# Reading a nanobody interface with the PDZ domain of human PDZ domain-containing protein 7

Target sequence: SVRVEKSPAGRLGFSVRGGSEHGLGIFVSKVEEGSSAERAGLCVGDKITEVNGLSLESTTMGSAVKVLTSSSRLHMMVRRMGR

Starting nanobody, numbered sequentially along its chain: EVQLVESGGGLVQPGGSLTLSCAASGFTSSILIMAWYRQAPGKKRELVAFISNGGLREYMDSVKGRFTISRDNAKNSVYLQMNSLRAEDTAVYYCAALSRSSDDLSWGQGTLVTVSS

This is the structural model for those sequences.
């Protein structure tokens, strides 16, 4: 699991791609240098499976963005190779 | 111009094996996800397997243990090793890619796999 806090300016610190409209999950596409996401060990290519108790396994991109932007603190479950 | 070119399709007997290949070119940013989809006549296109740039692999349930996806990031290529093929695997197989900078999948034109005795 990975815990990510938004910056004091409210920035997420990472970007995502994918979504159930493609039959895919939600994947990290960019991790900003110097962000709490980077310090928490989030990596490009991680599949985000859960955020603050809410599953992202079958969400559209729009719904996933709403979940990711709804809180200043994100407790995320991610899957990476071999996990 | 973004291109995805599939190869390796053909006619094979049940229980046989095939390797599908797909080479991607023209992408200006790295490819986050490479995937294989398939579409049988009269059916919706469905995700068969994907592989992320970090090597995370997932498969649809009916192909687990029989199909293996792999990729060569240096060549922007993805492969699908299909073993123990069944009649139900007959479909046009499409290579797809999701770049880090695009909201939409890029698609190949497809390669036909026919499993028949």
């Amino acid at each position: 699991s990975v815990r990510v806090e938004k910056s004091p300016a409210g920035r997420l610190g990472f970007s995502v791609r994918g979504g159930s409209e493609h039959g895919l999950g939600i994947f990290v596409s960019k991790v900003e240098e110097g962000s709490s996401a980077e310090r928490a060990g989030l990596c490009v290519g991680d599949k985000i499976t859960e955020v603050n108790g809410l599953s992202l396994e079958s969400t559209t991109m729009g719904s996933a963005v709403k979940v990711l932007t709804s809180s200043s603190r994100l407790h995320m479950m991610v899957r990476r190779m071999g996990r | 111009e973004v291109q995805l070119v599939e190869s390796g399709g053909g006619l094979v007997q049940p229980g046989g094996s095939l390797t599908l290949s797909c080479a991607a070119s023209g992408f200006t940013s790295s490819i986050l996800i490479m995937a294989w989809y398939r579409q049988a006549p009269g059916k919706k296109r469905e995700l068969v397997a994907f592989i992320s740039n970090g090597g995370l692999r997932e498969y649809m349930d009916s192909v687990k243990g029989r199909f293996t996806i792999s990729r060569d990031n240096a060549k922007n290529s993805v492969y699908l090793q299909m073993n123990s093929l069944r009649a139900e695997d007959t479909a046009v197989y499409y290579c797809a890619a999701l770049s880090r900078s695009s909201d939409d999948l890029s698609w190949g034109q497809g390669t036909l796999v026919t499993v028949s005795s």

Nothing here has been tested at the bench: every structure and every effect on binding is a model's prediction.

## The CDR3 and CDR2 loops

How does predicted affinity change when the starting nanobody takes the CDR3 mutation S99L?

Result: Predicted affinity rises. Serine and leucine both only graze target R17, so the contacts do not explain the gain. S99L is carried forward into the parent sequence, the best design so far, from which each new mutant is made and against which it is judged.

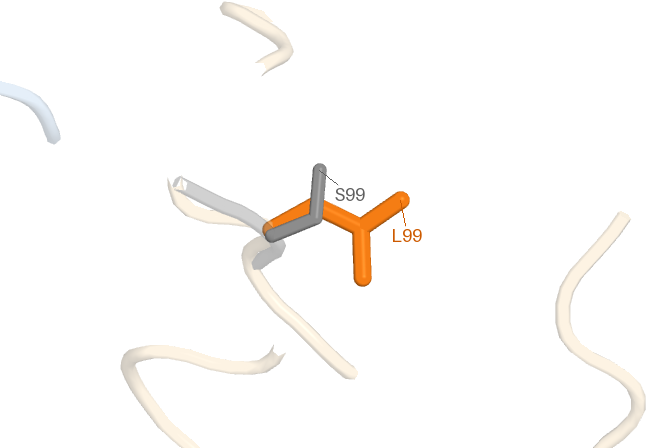
Close-up of S99L, with the old side chain gray and the new one orange; target residues, blue in these views, are too distant to appear here. Throughout, dashed lines are the polar contacts of just the one model drawn; a bond that most other predictions lack is treated as absent in the text.

True or false: relative to the parent sequence, N53G in CDR2 would favor binding.

Result: False; it is predicted to disfavor binding. Binder N53 lightly brushes target V44 and G45, whereas glycine keeps no lasting contact. Glycine also frees the backbone, so a looser loop may contribute to the loss. N53 stays.

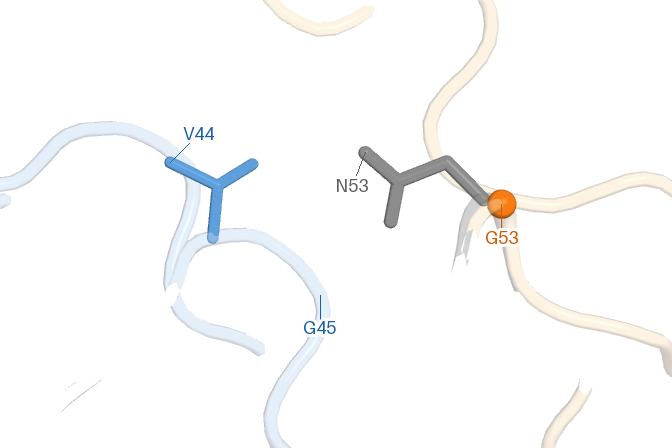
N53G beside target V44 and G45.

How does the CDR2 mutation L56I look for binding?

Result: Poor; modelled binding deteriorates. Binder L56 rests against target K47. Isoleucine keeps that contact and adds target R79 and M81, while binder L47 meets target G23 and binder S52 meets target F27. These added contacts do not explain the decline. Isoleucine branches next to the backbone, which may suit this loop less well, and leucine is retained.

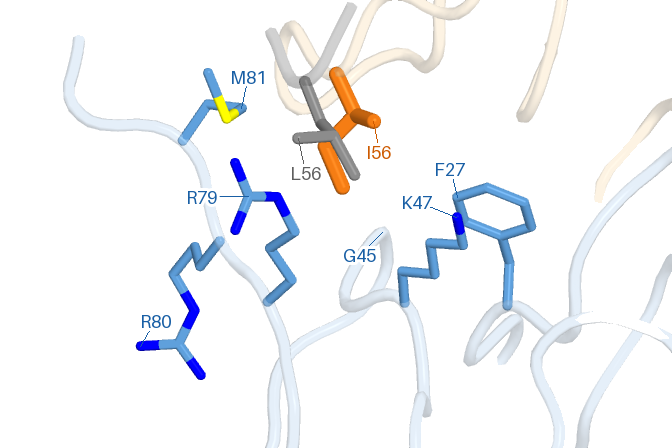
L56I among target F27, G45, K47, R79, R80 and M81.

Does the CDR2 mutant G54A represent an improvement in binding?

Result: No; predicted binding is about the same. Binder G54 only skims target M81, and alanine sets its methyl group against target G45. So small a contact seems to count for little, and the parent sequence keeps glycine.

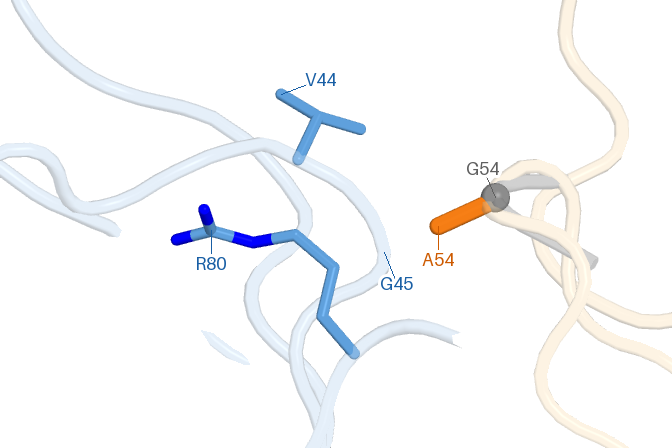
G54A with target V44, G45 and R80.

Does the CDR2 mutant E58L gain or lose affinity for the target?

Result: It loses a great deal of predicted affinity. Binder E58 lies against target K47 and forms salt bridges with target K47 and R79. With leucine, the model cannot place the nanobody reliably, so there are no new contacts to read. A hydrophobic side chain is probably a poor partner for this positively charged patch. E58 stays.

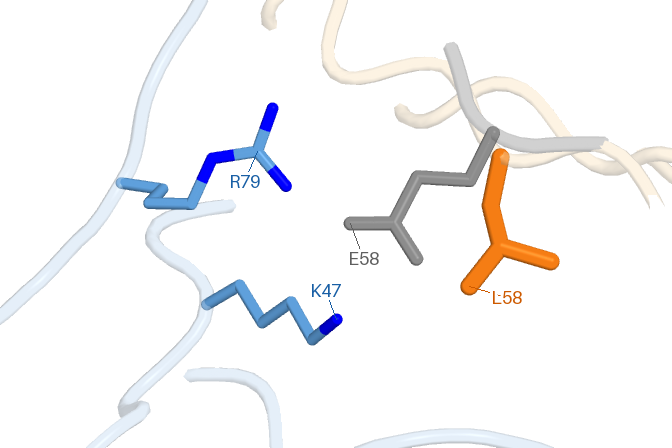
E58L, overlaid on the parent's pose, near target K47 and R79.

## Around target H22, G45 and R17

What change in predicted affinity follows from L105N in CDR3?

Result: Predicted affinity falls sharply. Binder L105 sits against target H22, and the asparagine mutant has no dependable modelled complex. A histidine ring offers a flat surface for nonpolar packing, which a small polar amide may cover poorly. L105 is kept.

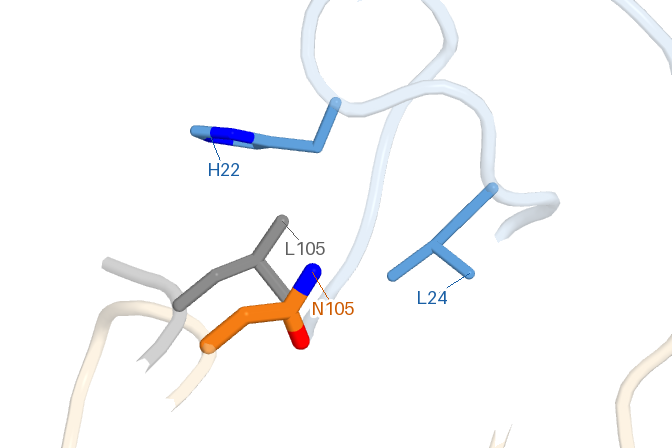
L105N beside target H22 and L24.

True or false: relative to the parent sequence, G54L in CDR2 would favor binding.

Result: True, and the predicted gain is large. Where glycine hardly reaches target M81, leucine settles against target G45 and R80. Binder L32 also gains contact with target V28 and V44, and binder N53 forms a hydrogen bond to the backbone of target V44.

Since alanine reaches target G45 without benefit, the likely advantage is a side chain long enough to meet target R80 as well, perhaps seating its neighbors more closely. Arginine has a hydrocarbon stem that can accommodate such a partner. G54L joins S99L in the parent sequence.

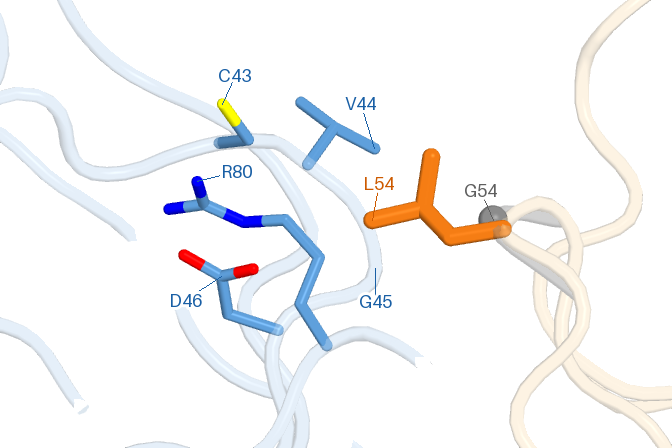
G54L among target C43, V44, G45, D46 and R80.

How does the CDR3 mutation L98Q look for binding?

Result: Very poor; predicted binding deteriorates severely. Binder L98 leans on target R17, and with glutamine no trustworthy binding arrangement emerges. The two side chains are broadly similar in size, which suggests that leucine's nonpolar surface is what matters. L98 remains.

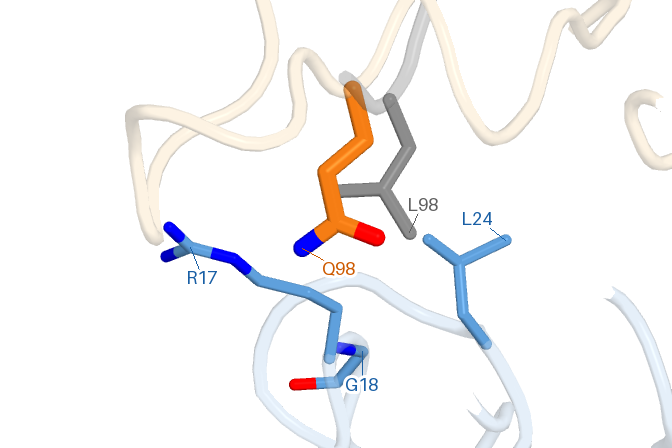
L98Q with target R17, G18 and L24.

Does the CDR3 mutant R100F represent an improvement in binding?

Result: No; computed binding is neither clearly better nor worse. Both residues touch target V44 and use their own backbone to hydrogen-bond with target R17. Phenylalanine gives up arginine's hydrogen bond to the backbone of target S29. Binder L32 also loses target V28 and V44, and binder N53 loses its bond to target V44.

Those interactions appear dispensable here, or else the aromatic ring compensates for them. The parent sequence keeps R100.

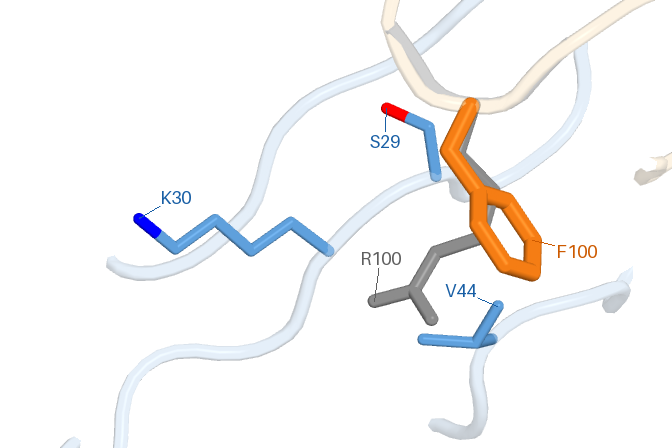
R100F beside target S29, K30 and V44.

## CDR2 and CDR1 against the target's strands

Does the CDR2 mutant L56V gain or lose affinity?

Result: It loses predicted affinity by a wide margin. In the current parent sequence, binder L56 spans target K47, R79 and M81, while the shorter valine meets target R79 and R80. Binder L32 parts from target V28 and V44, binder N53 loses its hydrogen bond to target V44, and binder E58 comes near the like-charged target E57.

New contacts form between binder L47 and target G23, and between the backbone of binder R57 and target R79, but evidently do not compensate. Valine, like isoleucine, branches next to the backbone, strengthening the inference that shape matters here. L56 stays.

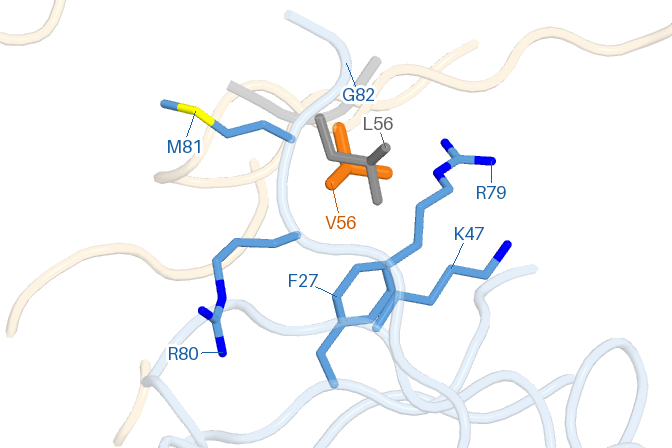
L56V among target F27, K47, R79, R80, M81 and G82.

What happens to predicted affinity with L32Q in CDR1?

Result: Predicted affinity drops steeply. Binder L32 nestles among target R17, F27, V28, S29 and V44, whereas the glutamine mutant cannot be positioned with any certainty. Burying an amide against this partly aromatic and aliphatic surface probably costs hydrogen bonds to water without replacing them. L32 is retained.

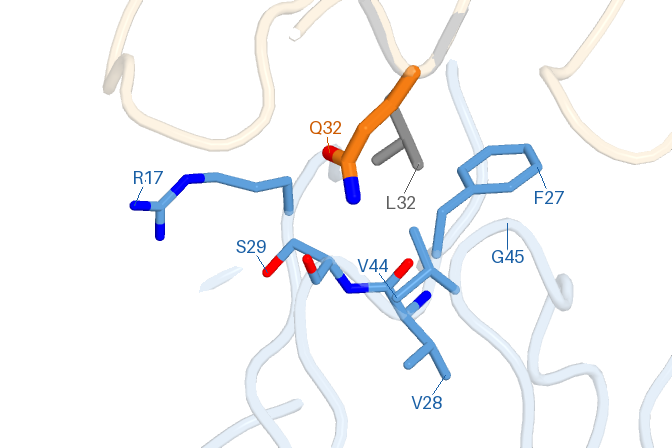
L32Q, overlaid on the parent's pose, with target R17, F27, V28, S29, V44 and G45.

True or false: relative to the parent sequence, L56E in CDR2 would favor binding.

Result: False; it is expected to disfavor binding strongly. Glutamate keeps leucine's contacts with target R79 and M81 and adds a salt bridge to that arginine. However, neither it nor binder E58 now lies against target K47. Binder L32 also loses target V44, and binder L47 loses target L24.

A complementary charge apparently cannot replace leucine's nonpolar fit, even among basic residues. The parent sequence is unchanged.

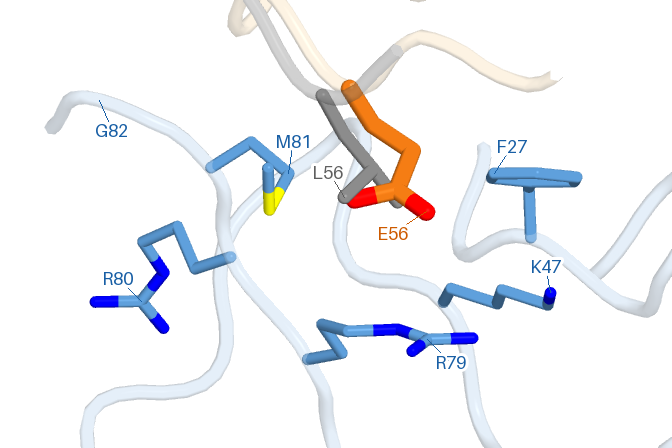
L56E among target F27, K47, R79, R80, M81 and G82.

## The surface around target R17 and H22

How does the CDR3 mutation D103N look for binding?

Result: Promising; predicted binding improves. Binder D103 forms a salt bridge with target R17. Asparagine instead rests against that arginine and hydrogen-bonds to the backbone of target G18, while its own backbone keeps the bond to target H22. The backbone of binder S101 gains a hydrogen bond to target R17, although binder L32 loses touch with target V44.

Unlike a carboxylate, an amide can donate a hydrogen bond, and the resulting network plausibly outweighs the salt bridge. D103N enters the parent sequence alongside S99L and G54L.

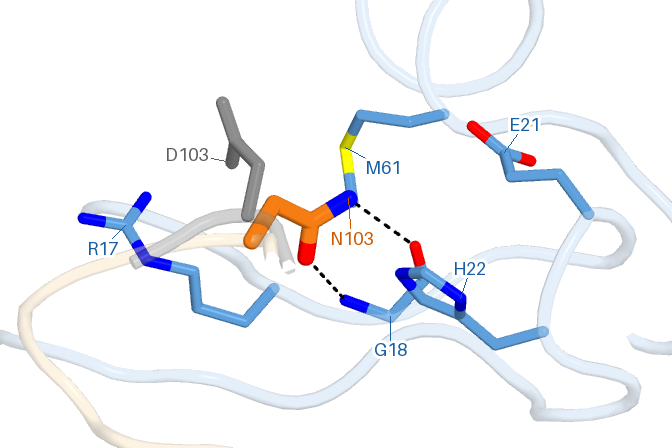
D103N with target R17, G18, E21, H22 and M61.

Does the CDR1 mutant L32K represent an improvement in binding?

Result: No, it is a major predicted regression. Binder L32 contacts target R17, F27 and S29, and with lysine the model finds no convincing complex. A positive charge beside target R17 may be repelled, but neutral glutamine also fares badly, so the shared problem is probably lost hydrophobic packing. L32 stays.

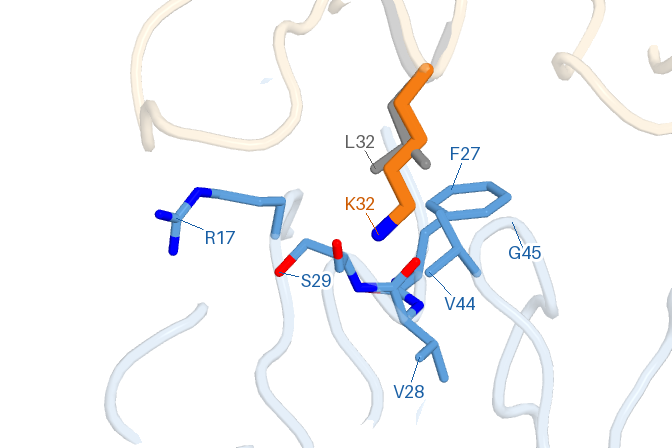
L32K, overlaid on the parent's pose, with target R17, F27, V28, S29, V44 and G45.

Does the CDR3 mutant L105Y gain or lose affinity?

Result: It loses heavily in predicted affinity. Leucine lies against target H22, but the tyrosine mutant's placement is uncertain. Although tyrosine can stack with histidine, it may be too bulky or too polar for this spot. Together with L105N, this points to a need for a medium-sized nonpolar side chain, and L105 remains.

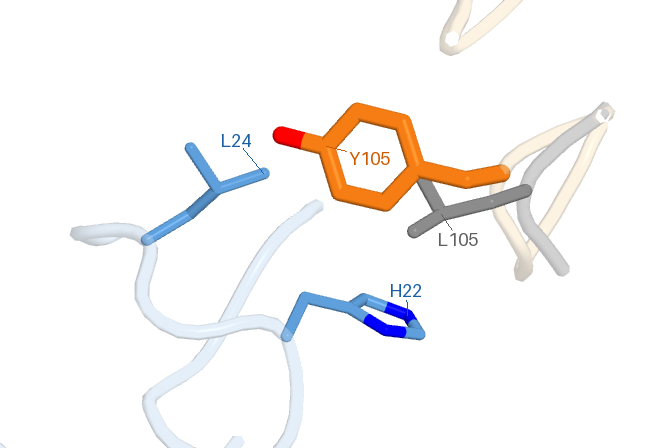
L105Y, overlaid on the parent's pose, beside target H22 and L24.

How does predicted affinity respond to S101R in CDR3?

Result: Predicted affinity falls. The backbone of binder S101 hydrogen-bonds to target R17, whereas arginine makes only glancing contact there. Binder N103 also loses its bond to target G18. A large positive side chain near a target arginine may unsettle the local network, and serine is kept.

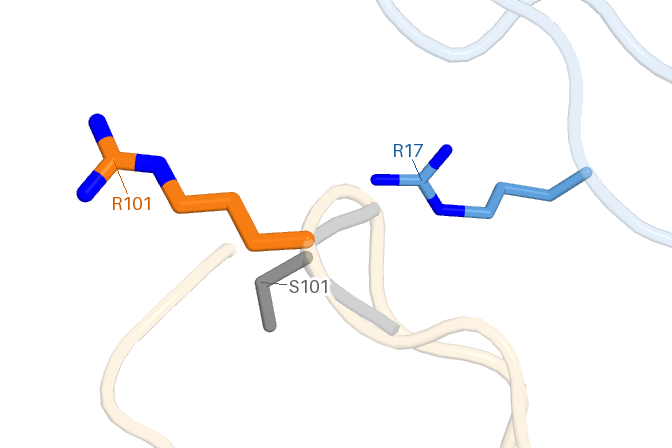
S101R beside target R17.

True or false: relative to the parent sequence, N103E in CDR3 would favor binding.

Result: False; the model predicts weaker binding. Glutamate preserves the packing against target R17 and the backbone hydrogen bond to target H22, but forms no salt bridge. The bond to target G18 disappears, as does the one from binder S101 to target R17. Both acidic residues tried here lack these bonds, which supports a role for asparagine as a donor. N103 stays.

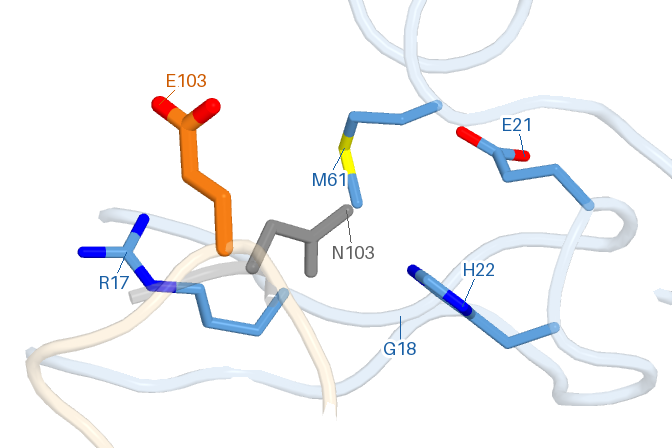
N103E with target R17, G18, E21, H22 and M61.

## The basic patch at target K47 and R79

How does the CDR2 mutation E58D look for binding?

Result: Unremarkable, with predicted binding essentially unchanged. The shorter aspartate gives up glutamate's packing against target K47 and its salt bridges with target K47 and R79, and only brushes target R83. Those bridges therefore seem dispensable, and their loss alone is unlikely to explain E58L. Negative charge, or simply polarity, near the patch may be enough. The parent sequence keeps E58.

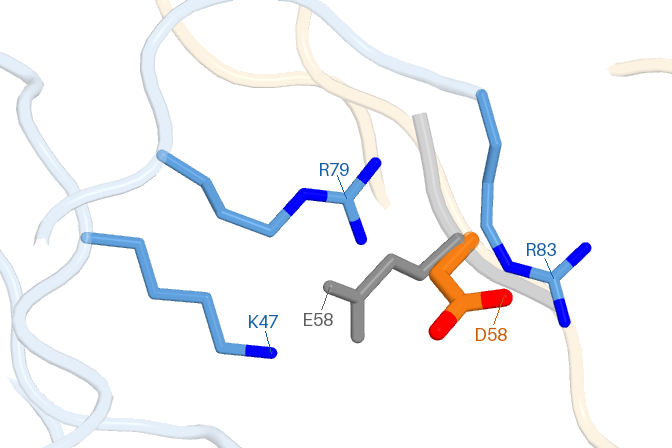
E58D with target K47, R79 and R83.

## The whole interface

The highest-ranked design is G54L+S99L+D103N. It is predicted to bind far better than the starting nanobody, and its interface is modelled with confidence.

Final sequence: EVQLVESGGGLVQPGGSLTLSCAASGFTSSILIMAWYRQAPGKKRELVAFISNLGLREYMDSVKGRFTISRDNAKNSVYLQMNSLRAEDTAVYYCAALLRSSNDLSWGQGTLVTVSS

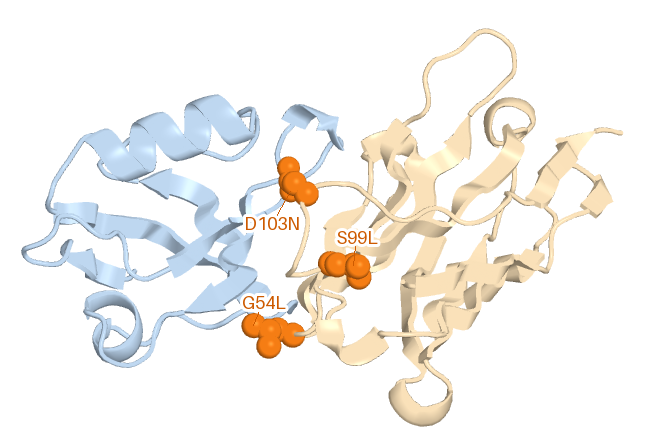
The whole final complex, with the target pale blue, the binder pale orange and the side chains that differ from the start as orange spheres.

Above all, the predictions favor well-fitted leucines. Binder L32 covers target R17, F27 and S29, binder L98 meets target R17, and binder L105 meets target H22. In CDR2, binder L54 reaches target G45 and R80, and binder L56 spans target K47, R79 and M81. Leucine is also preferred to serine at binder position 99, for reasons the contacts leave open. Binder I33, Y37, L47 and F50 complete the modelled interface around target H22, L24 and F27, though no mutant tests them.

Among the binder's polar positions, the predictions favor N103 and S101 for hydrogen bonds to target R17, G18 and H22, N53 beside target V44, and an acidic residue of either length at 58. Binder position 100 accepts arginine or phenylalanine, both of which keep the backbone bond to target R17.

On the binder, the predictions argue against polar replacements at 32, 98 and 105, isoleucine, valine or glutamate at 56, glycine at 53, leucine at 58 and arginine at 101. Although this face of the target is rich in positive charge, they favor a fitting neutral side chain over an acidic one at binder positions 56 and 103.